Scientist: A target phenylalanine lies against the binder's first helix. It belongs to a Tubulin/FtsZ family GTPase domain protein from Capnocytophaga.

Target: MKNNTSPIEELEKYQSDYEKRAKAIEAISQEITLIGVGGGGVNFLANAKQKLRASYTFLEYNLSQVPNIEEMLLGVKRLFLYTSLGGQTGSKITPLIAKAAHSMSIPTSVVVAFPATYEGGYRKNIAQIALDELRTCAIDHLEVVYQDDLKTFFGKYPLRHYFAALDDYILWNHMNPLIDEYIKEQIN

Starting 68-residue minibinder: MSEKDIDLVYKFAQAAYSDGFEEKEEEEVFAELKKASEEVKRAVLEGLKQDSPAAKRLRERFLREIGL

Folding the sequences together gives this model.
């Protein structure tokens, strides 16, 4: 075959790196699922959905409506999990989702918020047990956000906005960078 | 405010943001709030000014049992 290019082939060759990259990003984004687990997870996910404005799939784990974890994960290609550890639902269910995702060969990253000291020792103990379990899961990345490290940083926020600001901080400093890193790795 | 006072204020704000307290926990924190200074009570009330069902219910209980 001779290296003669038609106008159509020239257009394809001149398709900008930007357009190719944008199409690849969109395709990869459609394969991404975010799951928020428990009350803290649901709140985080509501903020993420509004702020990211991407074609990700957003799911909330509600025990009363989704009794089978494997059924929820059917068709999921790449999973990002969020929960606030220390509560019963997020601490109990998040490791179970991670284990199910692994058994289904779904690459998974997990971001968790570790309870602050003001929440009490029992919540910290529940959180530590769940965190130890997550560390034994075969997940691609586990990111732990210790709220005690952040409270002096967030002293500037009115209290009524503090937890929404915390969710937003976690989104932009922990969750979104992990998603962006994954997307960049896939485009290569 | 003391560290315990600050902790109490944050507990209420977190509960108002999320799904409130478990029943036993709620009784304990309101018992502590009743003994707290006016400064602490005002800080708690400020943190309850959120748009969740839990925040609304906690504000109603605050007005009924604590006042200002």
């Amino acid at each position: 075959m001779k290296n003669n290019t038609s106008p159509i082939e020239e257009l394809e060759k001149y398709q900008s790196d930007y357009e190719k990259r944008a199409k690849a990003i969109e395709a990869i984004s459609q394969e991404i699922t975010l799951i928020g687990v428990g009350g803290g997870g649901v709140n985080f996910l509501a903020n993420a959905k509004q702020k990211l404005r991407a074609s990700y799939t957003f799911l909330e784990y509600n025990l009363s409506q989704v009794p089978n974890i494997e059924e929820m994960l059917l068709g999921v290609k790449r999973l990002f999990l969020y929960t606030s550890l220390g509560g019963q639902t997020g601490s109990k269910i998040t490791p179970l989702i991670a284990k199910a995702a692994h058994s289904m060969s779904i690459p998974t990253s997990v971001v968790v918020a570790f309870p602050a000291t003001y929440e009490g020792g029992y919540r910290k103990n529940i959180a530590q047990i769940a965190l130890d379990e997550l560390r034994t899961c075969a997940i691609d990345h586990l990111e732990v956000v210790y709220q005690d490290d952040l409270k002096t940083f967030f002293g500037k926020y009115p209290l009524r906005h503090y937890f929404a600001a915390l969710d937003d901080y976690i989104l932009w400093n922990h969750m979104n960078p992990l998603i962006d890193e994954y997307i960049k790795e896939q485009i290569n | 405010m003391s560290e315990k006072d600050i902790d109490l204020v944050y507990k209420f704000a977190q509960a108002a943001y999320s799904d409130g307290f478990e029943e036993k926990e709620e009784e304990e924190v309101f018992a502590e709030l009743k003994k707290a200074s006016e400064e602490v009570k005002r800080a708690v009330l400020e943190g309850l000014k959120q748009d969740s069902p839990a925040a609304k219910r906690l504000r109603e209980r605050f007005l009924r049992e604590i006042g200002l």

What surrounds it?

Colleague: That is F163, and the same binder helix also meets target Y118, L159 and Y162. Nothing here has been made or measured, so structures and binding effects are all predictions. Each round is compared with the reference, the best design so far.

Scientist: What does Q14H do, in that first helix?

Colleague: Predicted binding is essentially unchanged. Histidine keeps glutamine's packing against target Y118 and F163 but drops its hydrogen bond to E119, so that bond seems dispensable.

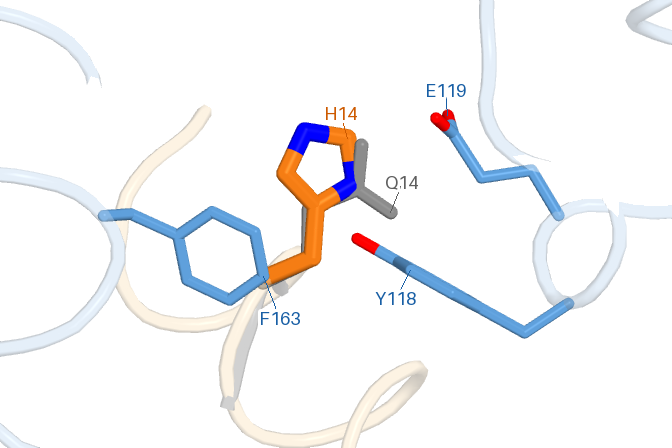
Q14H beside target Y118, E119 and F163, with the old side chain gray, the new orange and the target blue. In every panel, a dashed line is a polar contact in that particular model; a bond that most other predictions lack is treated as absent in the text.

Scientist: And Y17R, a turn further along?

Colleague: It scores about level with the reference. Tyrosine hydrogen-bonds to target D167, while arginine forms a salt bridge there, perhaps an even trade. Both lie against target N43 and F163.

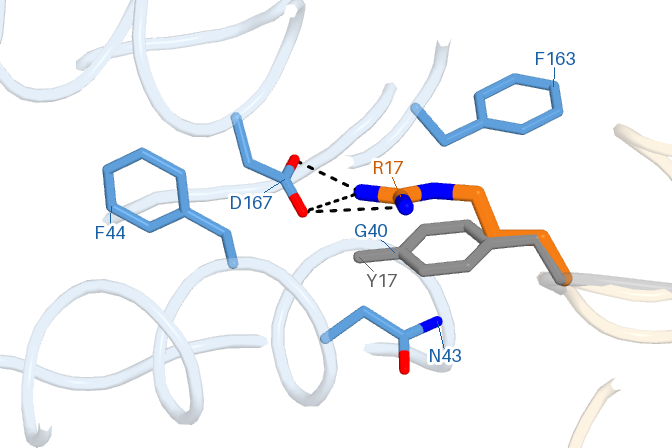
Y17R near target N43, F163 and D167, with the old binder laid onto the new pose.

Scientist: V9I, in the same helix?

Colleague: Computed binding hardly moves. Valine rests on target L159, and isoleucine, though larger, only grazes it. The starting design remains the reference.

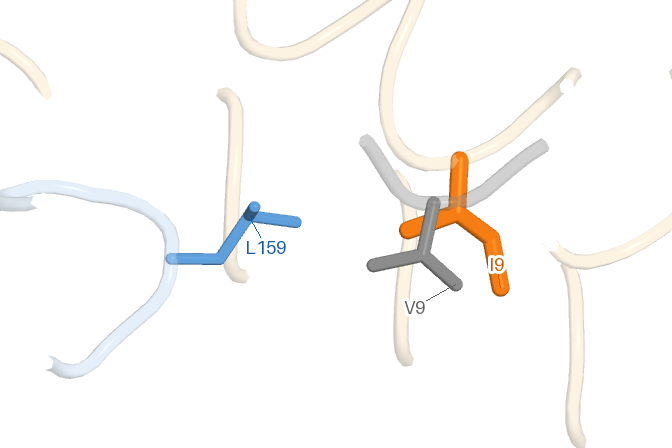
V9I beside target L159.

Scientist: What about Q14N and Y17S, with E46M in the third helix?

Colleague: That is a far poorer predicted binder, with no reliable placement on the target. Shortening residues 14 and 17 may uncover target F163, and methionine cannot keep E46's salt bridge to target R160. The effects cannot be separated.

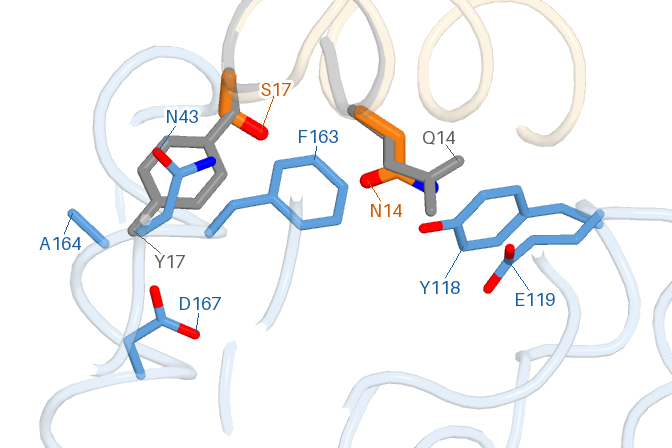
Q14N and Y17S near target E119, F163 and D167, with the variant laid onto the earlier pose.

Scientist: A43Q, also in the third helix?

Colleague: Predicted binding is improved, and this becomes the reference. Alanine and glutamine both just brush target L159. Binder Y10 now reaches target F154, but the contacts offer no clear explanation.

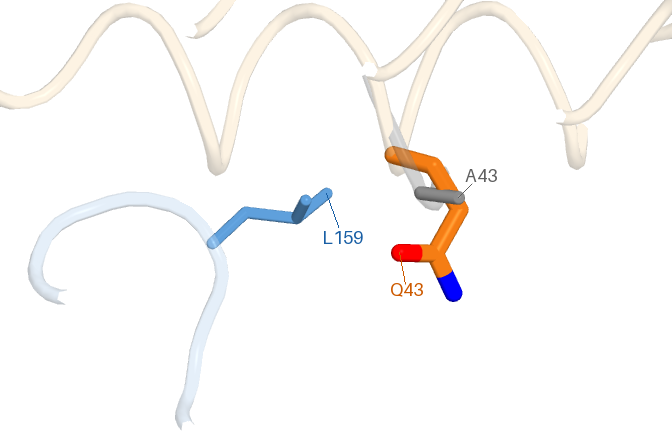
A43Q beside target L159.

Scientist: Next, K11E, A13T and Q14N together?

Colleague: Computed binding goes down sharply, and the pose becomes uncertain. In the reference, K11 lies on target Y118, while A13 and Q14 touch F163. An acid near target E119 or crowding at F163 could be responsible, but neither is isolated.

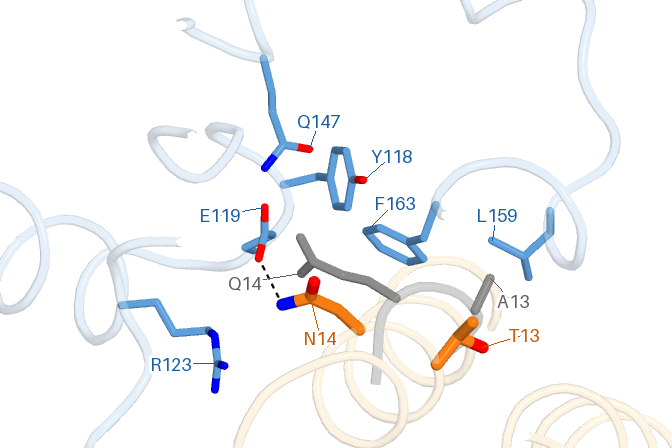
A13T and Q14N near target Y118, E119 and F163.

Scientist: How do G20I, E46Q and K49R fare?

Colleague: They score far below the reference, without a dependable pose. Loop residue G20 has no steady target contact, though its flexibility may matter. E46Q removes the charge paired with target R160, and K49R alters another neighbor of that arginine. Any could contribute.

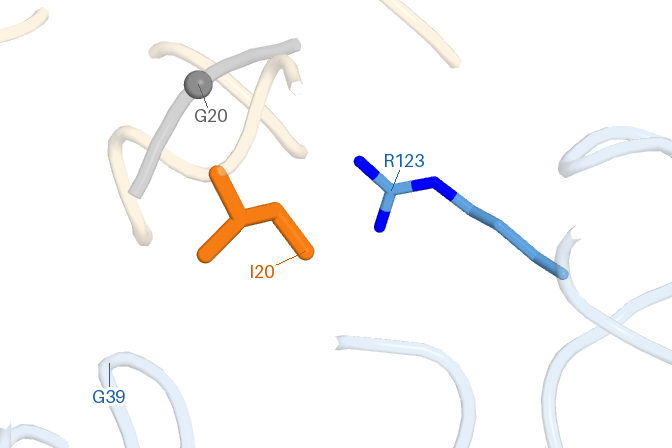
G20I near target G39 and R123.

Scientist: And D7M, Y10W and Q14Y, along the first helix?

Colleague: The modelled interaction gets weaker. Methionine stays on target Y118, tryptophan adds F163, and tyrosine hydrogen-bonds to the backbone of target S84 and L85. However, the binder shifts, and its K11, A13 and Y17 lose packing, which may outweigh those gains.

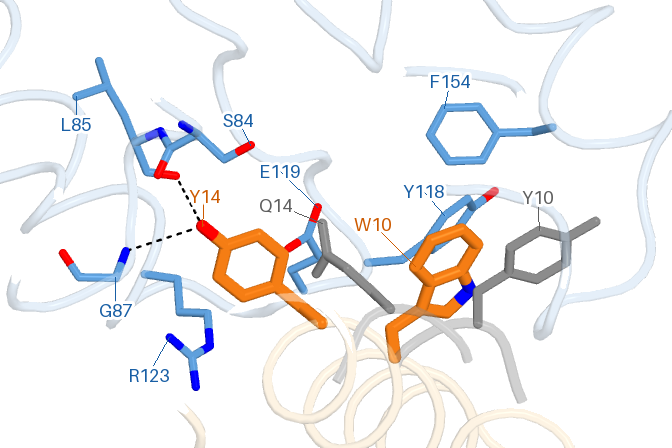
Y10W and Q14Y among target S84, L85, Y118 and F154.

Scientist: G47E, in the third helix?

Colleague: Predicted binding is reduced, and the placement is unreliable. Glycine sits at the fringe of target L159 and R160. Glutamate could in principle pair with the arginine, but there may be no room for it.

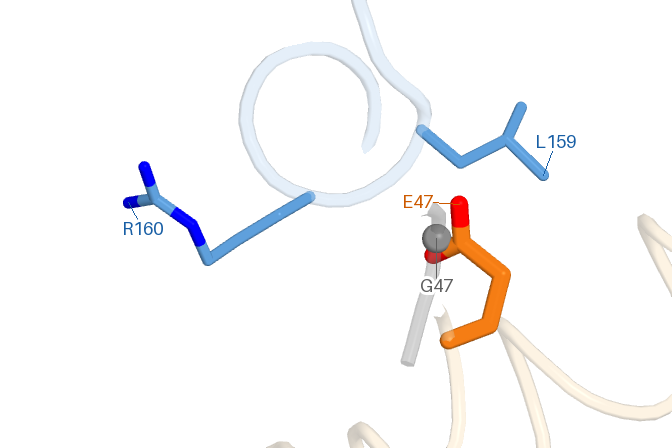
G47E beside target L159 and R160.

Scientist: What does Y10W do alone?

Colleague: It scores below the reference. Tyrosine nestles among target Y118, F154, L159 and Y162. Tryptophan exchanges F154 for F163, and its larger ring presumably fits this hydrophobic patch less well.

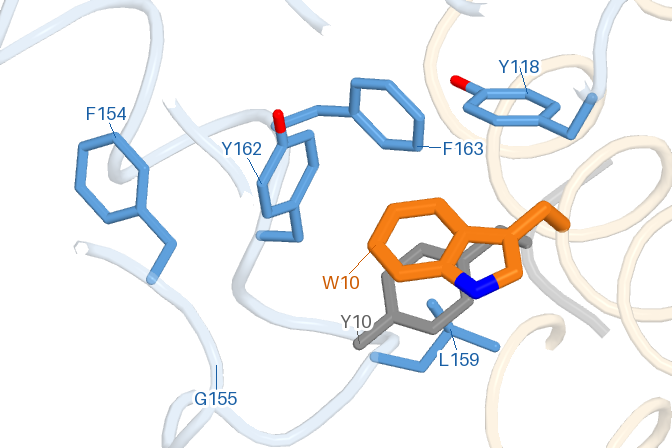
Y10W among target Y118, F154, L159, Y162 and F163.

Scientist: And Q14Y alone?

Colleague: Computed binding goes down here too. Tyrosine keeps glutamine's contact with target F163 and adds E119, but binder Y10 loses target F154. The bulkier ring may nudge the helix.

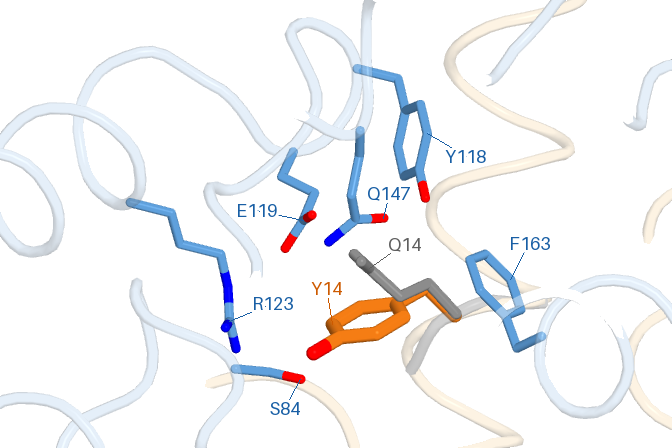
Q14Y near target Y118, E119 and F163.

Scientist: What happens with Y10Q?

Colleague: The modelled interaction gets much weaker, leaving no trustworthy pose. A flexible polar side chain probably cannot replace a ring against target Y118, L159 and Y162. Tyrosine seems to have both the size and the chemistry for this spot.

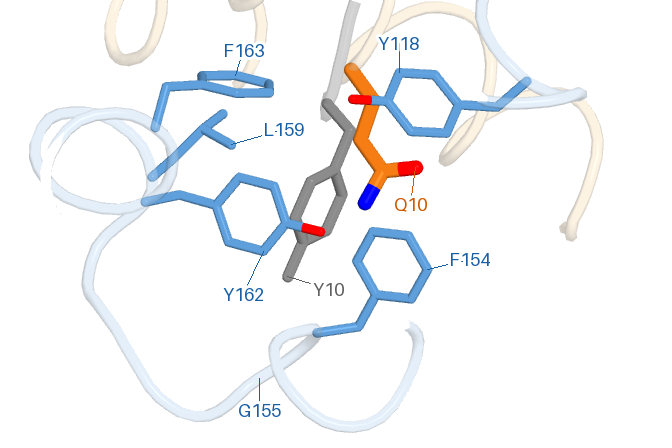
Y10Q among target Y118, F154, L159 and Y162.

Scientist: E22Y, in the loop after the first helix?

Colleague: It scores far above the reference and replaces it. Glutamate scarcely reaches target Q88. Tyrosine lies against target G87, Q88, Y122, R123 and I126, and hydrogen-bonds to the backbone of G86 and Q88. Binder S18, D19 and G20 gain hydrogen bonds too, although E46 and Q50 leave target R160. The ring likely anchors the whole loop.

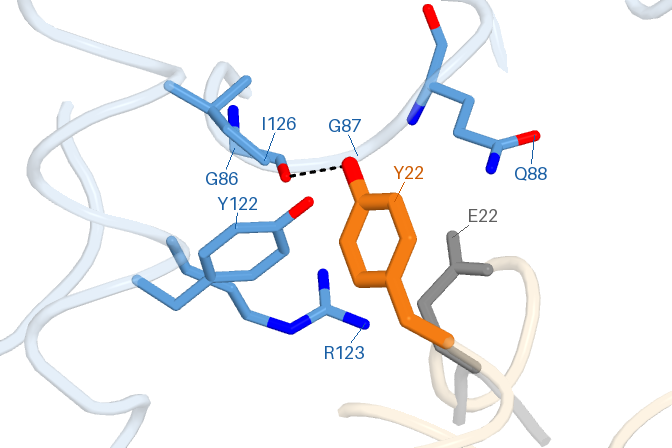
E22Y among target G86, Q88, Y122, R123 and I126.

Scientist: Now K11R, Q14H and S18D?

Colleague: This is a better predicted binder and the new reference. Arginine keeps lysine's packing and adds a hydrogen bond to the backbone of target E119. Histidine gains one to target Y118. Serine bonds to the backbone of target G40, while aspartate reaches G39 as well; glycine-rich loops often cradle negative charges. Credit stays with the group, since Q14H alone is neutral in the starting design and the others are untested singly.

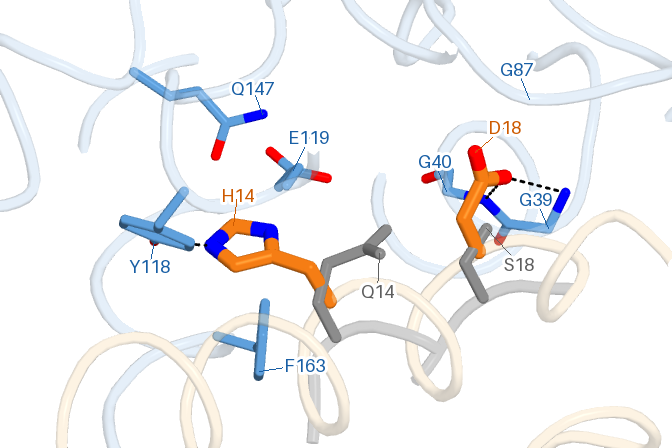
Q14H and S18D near target G39, G40, Y118 and F163.

Scientist: A13V, back in the first helix?

Colleague: Predicted binding is reduced. Valine touches target F163 as alanine does, but neighboring H14 leaves target Y118 and hydrogen-bonds to E119 instead. The branched side chain may be too wide.

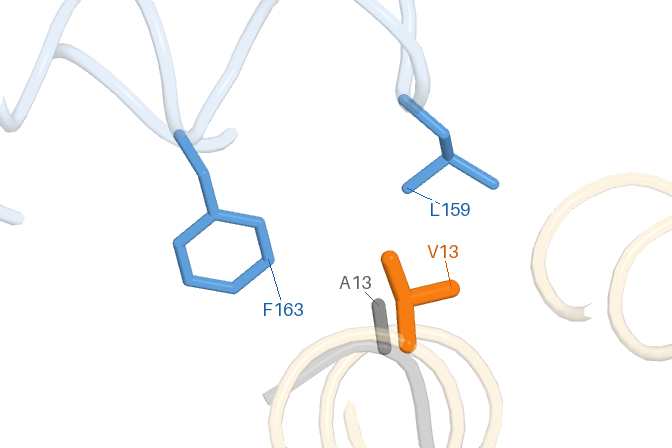
A13V beside target L159 and F163.

Scientist: And A13P?

Colleague: Computed binding goes down. Proline adds target L159 to the F163 contact, but binder D7 loses its salt bridge to target K151, Y10 loses Y162, and Y22 loses R123. Proline lacks the backbone NH a helix needs, so distortion is plausible.

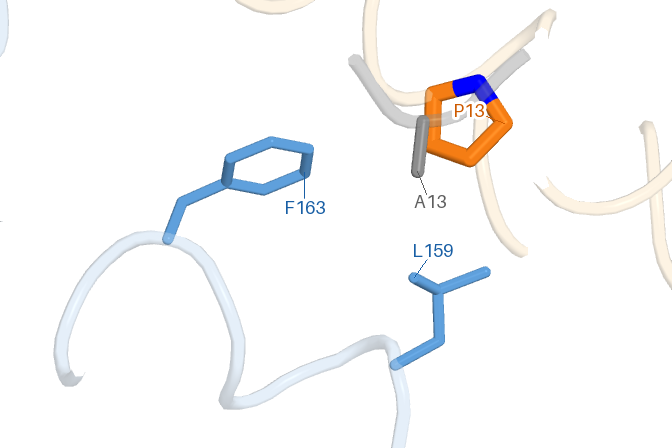
A13P beside target L159 and F163.

Scientist: Which design comes out best?

Colleague: The one carrying A43Q, E22Y, K11R, Q14H and S18D. Its predicted binding is far above the starting design's, with a confidently modelled interface.

Final sequence: MSEKDIDLVYRFAHAAYDDGFYEKEEEEVFAELKKASEEVKRQVLEGLKQDSPAAKRLRERFLREIGL

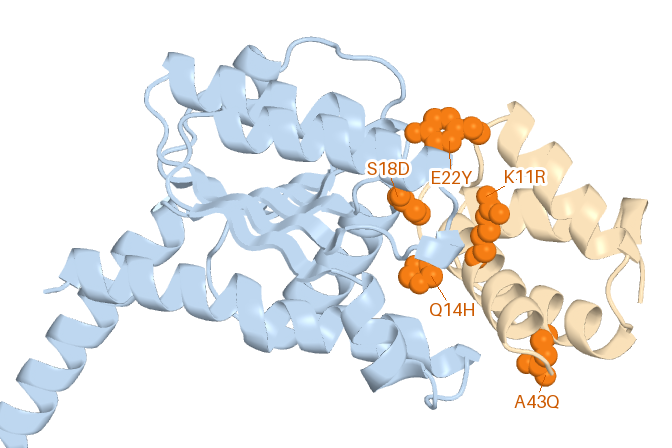
The final complex, with the target pale blue, the binder pale orange and side chains that differ from the start as orange spheres.

Scientist: So what does this target want from a binder?

Colleague: The predictions favor tyrosine at binder position 10, against target Y118, L159 and Y162, and at 22, where it packs by Y122, R123 and I126 and bonds to the backbone. Between them, they favor small alanine at 13 against target F163, and tyrosine or arginine at 17 facing target D167. R11, H14 and D18 help as a set, and Q43 helps for unclear reasons. Binder D7 and E25 pair with target K151 and R123, though their value is not tested separately.

The predictions argue against tryptophan or glutamine at 10, valine or proline at 13, tyrosine at 14 and glutamate at 47. Extra bulk along the already packed first helix tends to bring no gain, while a ring that fills unused space beside the loop brings the largest predicted improvement.